# Minibinder design against bacterial peptide deformylase

Peptide deformylase is the bacterial enzyme that removes the formyl group from the N-terminus of newly made proteins. The site considered here centres on an exposed strand of the target, P120 to F126, flanked by a hydrophobic patch (F73, L130, L131), a loop running from V63 to K71, and the strand carrying K112.

Target sequence: MAVKKVLQYGEKSLREPSKEVHKVSKKITELVQDLLDTMYAKNGVGLAAPQIGINLRVFVIDVSTNDEPLKPFVFINPKIIKKSGAIVCEEGCLSFPEAYAKAKRYKYVMVKALDIHGKPFVMEAFDGSLLARAIQHENDHLDGILFIDHCASRFEMDEVLKEHNLPPLEPDKLLDEPDIDKELEQEQSND

Starting binder, 64 residues: MRRNLSLEELAEVLKEEFSHYKSSSVKLAKKGGIEFVLVTAINDRGELEIIVYFNPDDFDDIDY

Folding the sequences together gives this model.
């Protein structure tokens, strides 16, 4: 049980795909506790194992507000199995100190995973909620994908990275993300 | 460590875990031959959360 160092953007392990957990062992429960301790100590909404240098398919999320009981969710071997809609919201990440930028996300996601007891579950999150966006954000870390890869504007993202003395945006890549222009046109036509 | 909880036992555990939510429901249900526990909850942000727990053998049969 410890607060771990969070790796910053530019460190190679943040770009490595993570491996599946084959058994929810003491090693995994200790990893989950380290993720939770680190997330809470740094006031995060989520934290993925690669961000503390452990390339395993584990992340944690707690979207509770201050002064409420903690409500952590643990996701082991998560897979997003349904997704739809589009939203652009400002995001931050513990691996990008003090840097915030707009990112493209699905409004709806359905994720299947194992909990801390190895029990399988499916979770749905709706309406571009913080939970829906956090699931996508943390799941991306397991594939070496960072929120800046989903930036709404590459020019604005480059300015934010420069302002905070972070490495420049990498070359554009093909990502699994919503087509914002198409989805926004559909919403306007349905109004 | 309780790795072999039945869905009935899991439902009771989940009722306690979700008792701190503003609004929650935990039900044991069956649909299409698959037994599951359905959790429906409203979180601190007023957002709907739906969580479904399955037996391990049924997990890979979930449609996308």
């Amino acid at each position: 049980m410890a607060v771990k160092k969070v790796l910053q953007y530019g460190e190679k392990s943040l770009r490595e795909p993570s491996k599946e957990v084959h058994k929810v062992s003491k090693k995994i429960t200790e990893l989950v506790q380290d993720l939770l301790d680190t997330m809470y100590a740094k006031n995060g909404v989520g934290l993925a194992a690669p961000q503390i240098g452990i390339n395993l398919r584990v992340f944690v999320i707690d979207v509770s507000t201050n002064d409420e009981p903690l409500k952590p969710f643990v996701f082991i071997n998560p897979k997003i199995i349904k997704k739809s809609g589009a939203i652009v919201c400002e995001e931050g990440c513990l691996s990008f100190p003090e840097a915030y930028a707009k990112a493209k996300r699905y409004k709806y996601v359905m994720v299947k995973a194992l909990d801390i007891h190895g029990k399988p579950f499916v979770m749905e999150a709706f309406d571009g909620s913080l939970l829906a966006r956090a699931i996508q954000h943390e799941n991306d870390h397991l594939d070496g994908i960072l929120f800046i890869d989903h930036c709404a504007s590459r020019f604005e993202m480059d300015e934010v990275l420069k302002e905070h003395n972070l490495p420049p945006l990498e070359p554009d890549k093909l990502l699994d993300e919503p087509d914002i222009d198409k989805e926004l046109e559909q919403e306007q036509s349905n109004d | 460590m309780r790795r072999n909880l039945s869905l009935e036992e899991l439902a009771e555990v989940l009722k306690e875990e979700f008792s701190h939510y503003k609004s929650s429901s935990v039900k044991l249900a069956k649909k299409g031959g698959i037994e599951f526990v359905l959790v429906t909850a409203i979180n601190d942000r007023g957002e709907l959360e739906i969580i479904v727990y399955f037996n391990p053998d049924d997990f890979d049969d979930i449609d996308y």

The binder's third strand initially pairs with the target's strand, with backbone hydrogen bonds from binder I50, V52 and F54 to target E124, V122 and P120 respectively. All structures and changes in binding described here are computed, and no experiment has checked them. Each candidate carries script-chosen substitutions in the binder and is compared with the parent, the best design so far.

## 1. R2Y/D44S/F54Y

R2Y/D44S/F54Y is predicted to be helpful and becomes the parent. The strand pairing slides by two residues: binder Y54 bonds to the backbone of target V122 instead of P120, lies against M110 and hydrogen-bonds to E124. Binder S44 gives up aspartate's salt bridge to target K71, but escapes the like charge of E68 and bonds to the V63 backbone. Binder Y2 only grazes the target. The shifted pairing may explain the gain, although no substitution is tested alone.

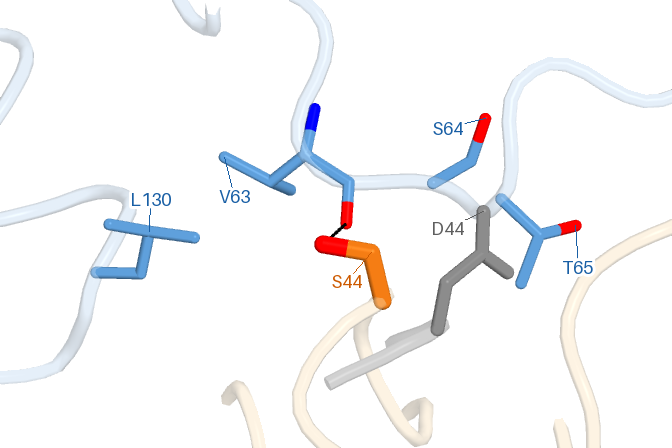
D44S near target V63, S64, T65 and L130, with the old binder overlaid on the new pose (old side chain gray, new one orange, target residues blue). Only one of the repeated predictions is pictured each time, with dashes for its possible hydrogen bonds; the text counts only contacts that most of the models share.

## 2. Y2H/I51L/I62V

With Y2H/I51L/I62V, predicted affinity is much lower. The candidate cannot be placed reliably, so its contacts are unknown. In the parent, binder I51 rests against target M123 and L131, and binder I62 against I81 and K112. Leucine is less suited to strands and valine is shorter, so either could loosen the fit.

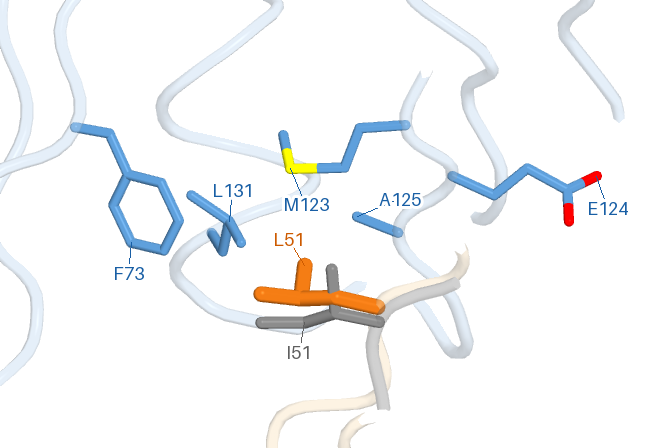
I51L overlaid on the parent's pose, near target F73, M123 and L131.

## 3. Y21V/Y54F

Y21V/Y54F makes the modelled interaction much weaker. Binder V21 loses tyrosine's contact with target V63 and S64. Binder F54, lacking the hydroxyl, loses the bond to target E124 and returns to pairing with P120, which suggests that the hydroxyl helps hold the shifted pairing.

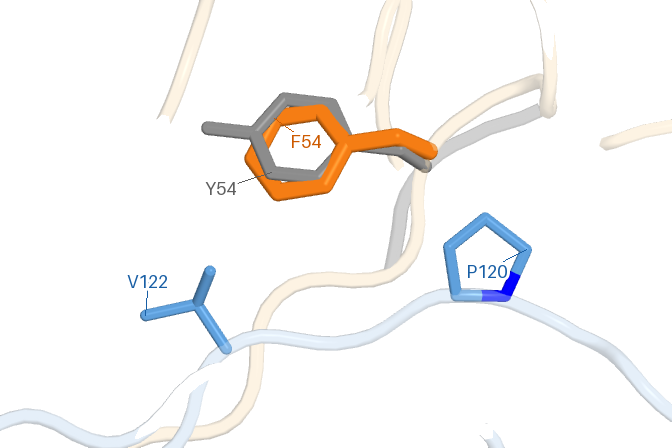
Y54F near target P120 and V122, with the old binder overlaid on the new pose.

## 4. R45W/I50M

R45W/I50M is predicted to be very harmful. Binder R45 leans on target L130, despite the like charge of nearby R133, whereas W45 finds no lasting contact. Binder M50 loses isoleucine's backbone bond and side-chain contact with target F126. A new salt bridge from binder D60 to target K112 apparently cannot compensate.

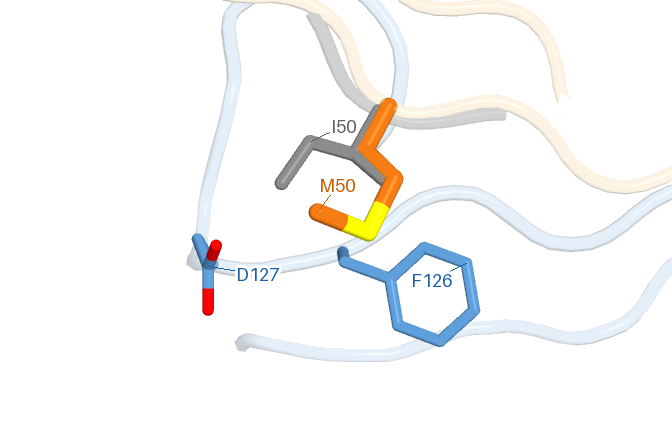
I50M beside target F126 and D127.

## 5. E49K/V52F/D63N

The modelled interaction gets far weaker with E49K/V52F/D63N. Binder E49 hydrogen-bonds to target S129 and the backbone of L130 and L131. Lysine cannot accept such bonds, and K49 merely lies against target F73 and L131. Binder F52 slips from target E124 back to V122, and binder N63 loses the backbone's bond to target K112.

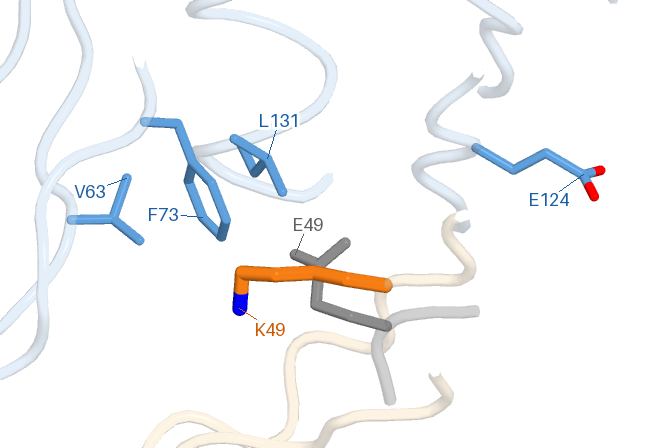
E49K near target V63, F73 and L131, with the old binder overlaid on the new pose.

## 6. Y2R/I51P

Predicted affinity is far lower for Y2R/I51P, and no dependable binding arrangement emerges. Binder Y2 has little contact to lose, so suspicion falls on position 51. Proline has no backbone NH and may distort the strand that pairs with the target.

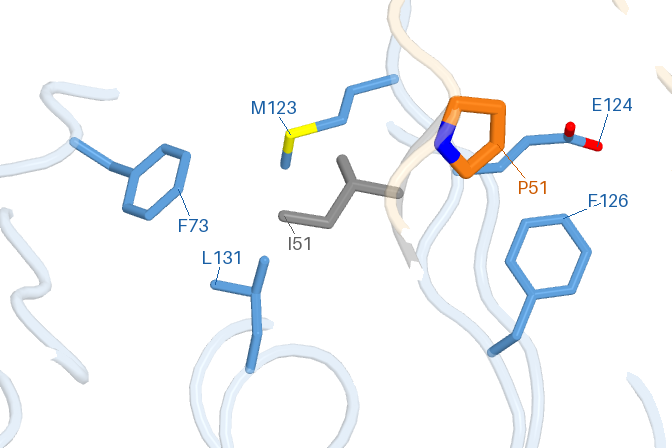
I51P overlaid on the parent's pose, near target F73, M123 and L131.

## 7. A41L/V52R

A41L/V52R gives higher predicted affinity, and this candidate is the new parent. Binder R52 keeps valine's backbone bond to target E124 and its contacts with E124 and F126, while binder L41 just brushes target V63. The new contacts lie elsewhere: binder Y21 bonds to the target's T65 backbone, and binder Y21 and K22 engage E68. Arginine may suit its acidic neighbour, but the contacts at the substituted positions do not explain the gain.

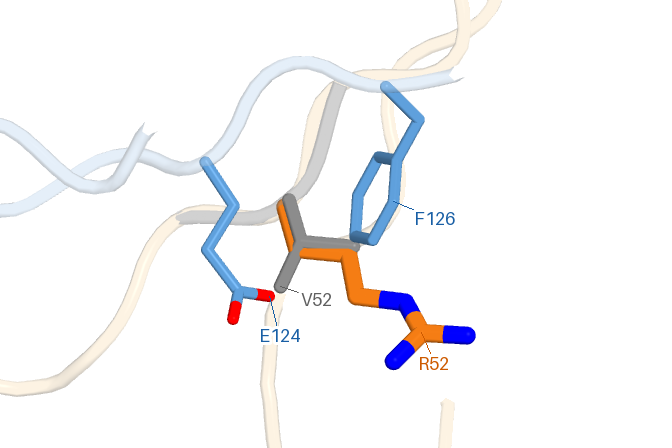
V52R beside target E124 and F126.

## 8. Y2D/L5M

Y2D/L5M is predicted to be harmless but no improvement, so the parent stays. Binder Y2 rests on target K119 and P120, and binder L5 skims K119. Neither replacement keeps these contacts, which suggests that the binder's N-terminus contributes little.

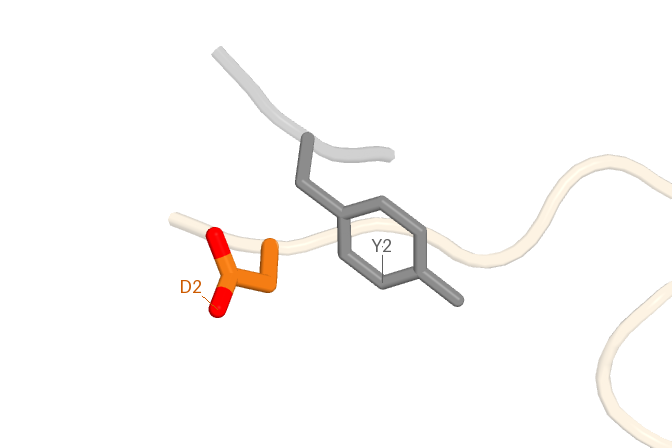
Y2D, with the old binder overlaid on the new pose and no target residue close enough to draw.

## 9. L41V/Y53F/F59W

With L41V/Y53F/F59W, the modelled interaction gets much weaker. Binder W59 still touches target M110 and V122, but trades I81 for K82 and loses the backbone's bond to K112, perhaps because the larger ring fits poorly. Binder F53 keeps its contact with target M123. Binder V41 no longer reaches the target, and the bond from binder Y21 to target T65 disappears.

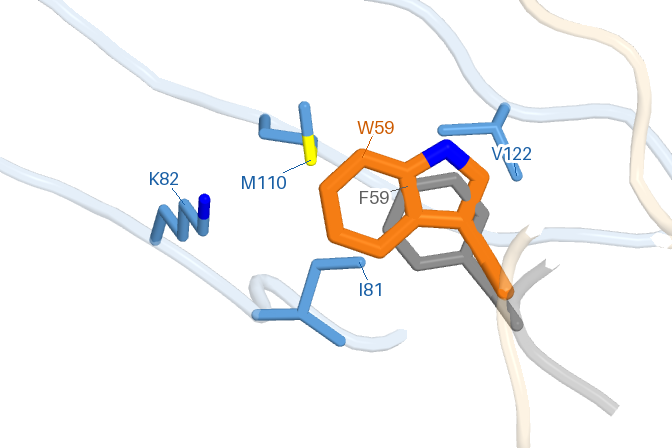
F59W among target I81, K82, M110 and V122.

## 10. K22H/I50Y

K22H/I50Y leaves predicted affinity about the same and is not carried forward. Binder H22 keeps the backbone's bond to target E68 and adds a side-chain bond, and binder Y50 lies against target F126 as isoleucine does. The salt bridge from binder E17 to target K71 is lost. Both positions seem to tolerate a replacement that preserves their contact.

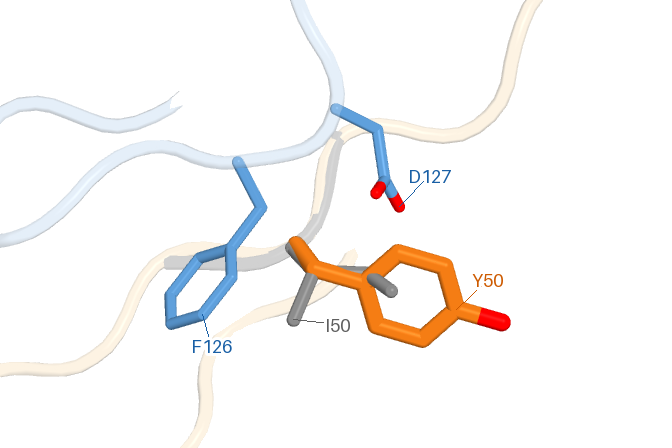
I50Y beside target F126 and D127.

## 11. F18Y/I51P

F18Y/I51P is predicted to be strongly harmful. Binder Y18 keeps its contact with target K71, and binder P51 with M123 and L131, but both lose target F73. An added hydroxyl and a shorter, strand-disrupting residue probably cover this hydrophobic patch less well.

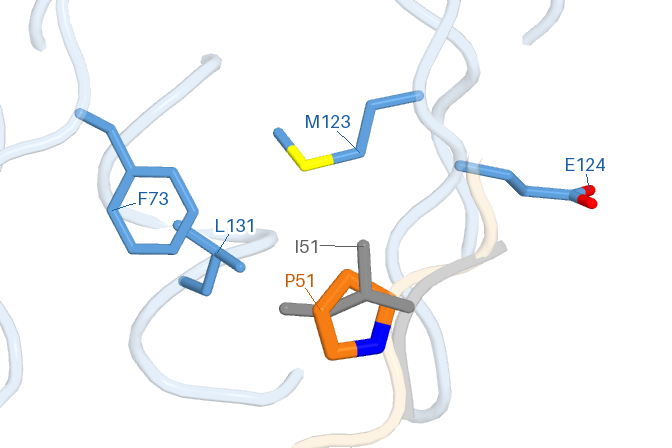
I51P near target F73, M123 and L131.

## 12. E49W/I50A

For E49W/I50A, predicted affinity is much lower. Binder W49 touches target V63, F73 and L131 but loses glutamate's hydrogen bonds. Binder A50 leaves target F126 and pairs with E124, as in the starting arrangement. The binder shifts, and its Y21 lets go of target S64 and T65. Extra hydrophobic contact does not appear to make up for these losses.

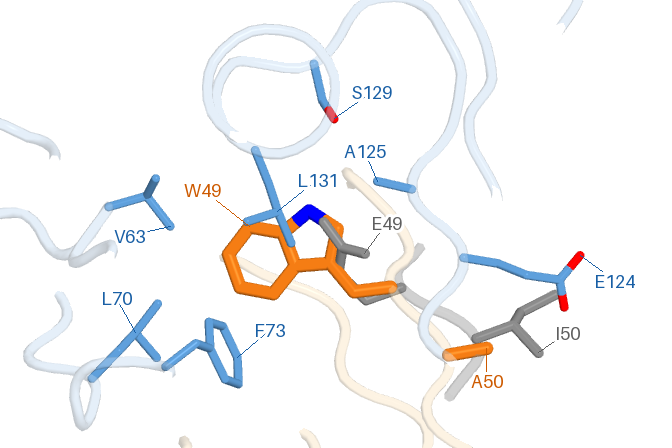
E49W/I50A near target F73, E124, S129 and L131, with the old binder overlaid on the new pose.

## 13. S23R/R52I

S23R/R52I leaves the modelled interaction far weaker. Binder S23 bonds to target E68 through both backbone and side chain, whereas R23 makes no lasting contact despite its complementary charge. Binder I52 slips from target E124 to V122, and the displaced binder loses the contacts of its E17 and F18 with target K71.

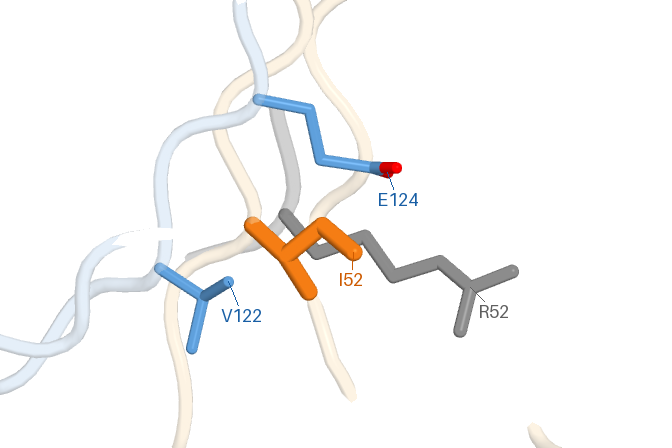
R52I near target V122 and E124, with the old binder overlaid on the new pose.

## 14. F18I/R45L/Y53T

A large drop in predicted affinity follows F18I/R45L/Y53T, and the binder's placement becomes uncertain. In the parent, binder F18 covers target K71 and F73, binder R45 touches L130, and binder Y53 lies on M123. Shortening all these side chains plausibly removes too much contact surface.

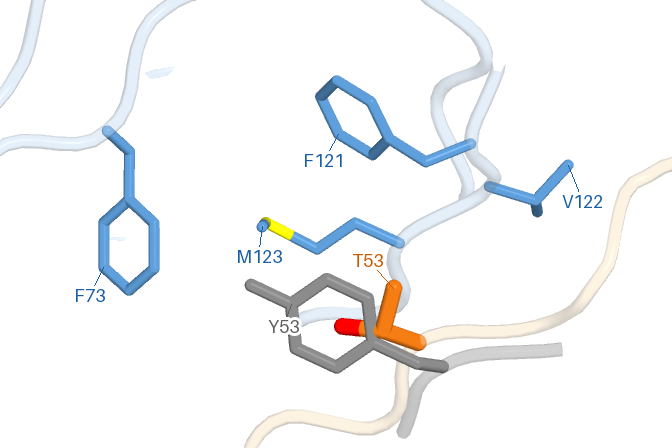
Y53T near target F73, F121, V122 and M123.

## 15. E47L/Y64V

The modelled interaction gets stronger with E47L/Y64V, which becomes the parent. Binder Y64 touches target K112, L114 and P120. The smaller V64 gives up P120 but also reaches N77, K79 and A113, and the backbone of binder D63 gains a bond to target K79. Binder L47 loses only a faint contact with target L130. A closer fit of the C-terminus is the likelier explanation, though the substitutions are not separated.

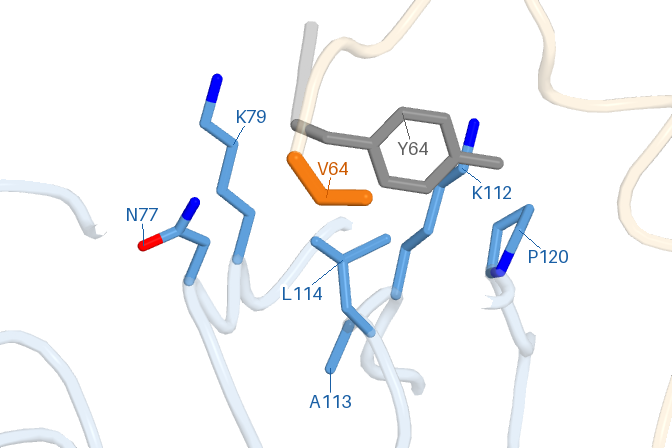
Y64V among target N77, K79, K112, A113, L114 and P120.

## 16. S23D/R52I

S23D/R52I is predicted to be very harmful, and the candidate has no trustworthy placement. Aspartate at binder position 23 would put a negative charge where serine bonds to target E68. R52I again accompanies a large loss, but always alongside a substitution at 23, so its share is unknown.

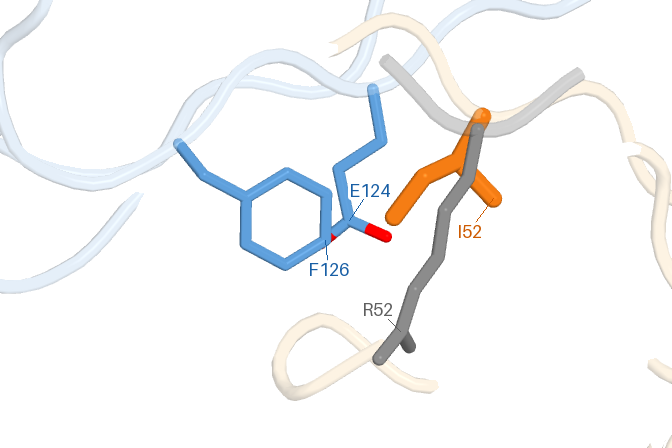
R52I overlaid on the parent's pose, near target E124 and F126.

## 17. S44D/Y54F

Predicted affinity is far lower with S44D/Y54F, which restores two starting residues. Binder D44 regains the salt bridge to target K71, but sits near E68 again and loses the backbone bond to V63. Binder F54 loses target E124 and pairs with P120. The binder slides back, and its F18 and Y21 lose contacts with the target loop, supporting the value of S44 and Y54 as a pair.

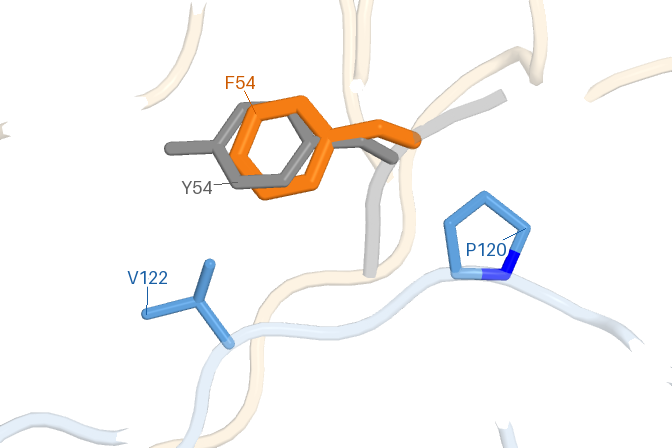
Y54F near target P120 and V122, with the old binder overlaid on the new pose.

## 18. E49V/Y54F/F59D

E49V/Y54F/F59D makes the modelled interaction weaker. The binder sits differently, with its F54 once more paired to target P120. Binder V49 touches target M123 and L131 but cannot make glutamate's hydrogen bonds. Binder D59 exchanges hydrophobic contact with target I81, M110 and V122 for a salt bridge to K112, which may offset some of the loss.

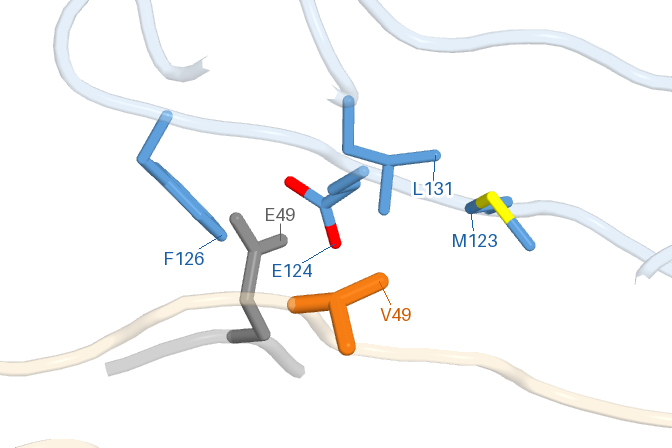
E49V near target M123, F126 and L131, with the old binder overlaid on the new pose.

## What the predictions favor

The best design is candidate 15, carrying R2Y/A41L/D44S/E47L/V52R/F54Y/Y64V. Its interface is modelled with confidence, and its predicted affinity is far higher than the starting binder's.

Final sequence: MYRNLSLEELAEVLKEEFSHYKSSSVKLAKKGGIEFVLVTLINSRGLLEIIRYYNPDDFDDIDV

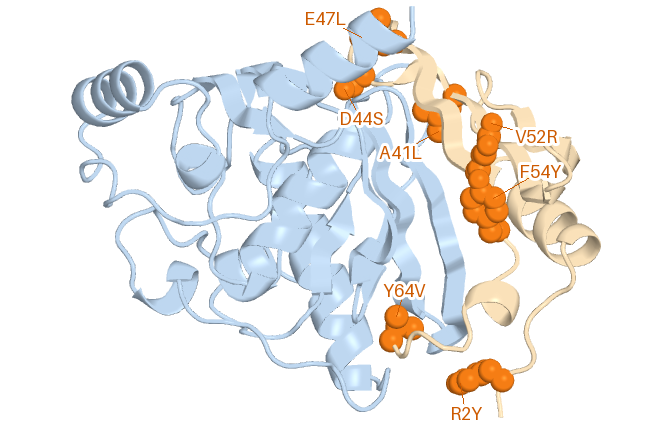
The whole final complex, with the target pale blue, the binder pale orange and side chains that differ from the start as orange spheres.

Because substitutions come in groups, preferences at single positions are inferences. The predictions favor a binder strand that pairs position 52 with target E124 and position 54 with V122. Tyrosine at 54 and glutamate at 49 appear to anchor it, by hydrogen-bonding to target E124 and S129–L131 respectively. Arginine or valine at 52 supports this pairing.

Hydrophobic side chains fill in around the strand: binder F18 and I51 on target F73, isoleucine or tyrosine at 50 on F126, an aromatic ring at 53 on M123, and F59 on I81, M110 and V122. A compact valine at 64 suits the surface near target K79 and K112. Along the target's V63–K71 loop, the models favor binder Y21 and small, neutral serines at 23 and 44.

The predictions argue against proline within the strand, acidic residues facing target E68, tryptophan at 45, 49 or 59, and removing either the Y54 hydroxyl or the E49 carboxylate.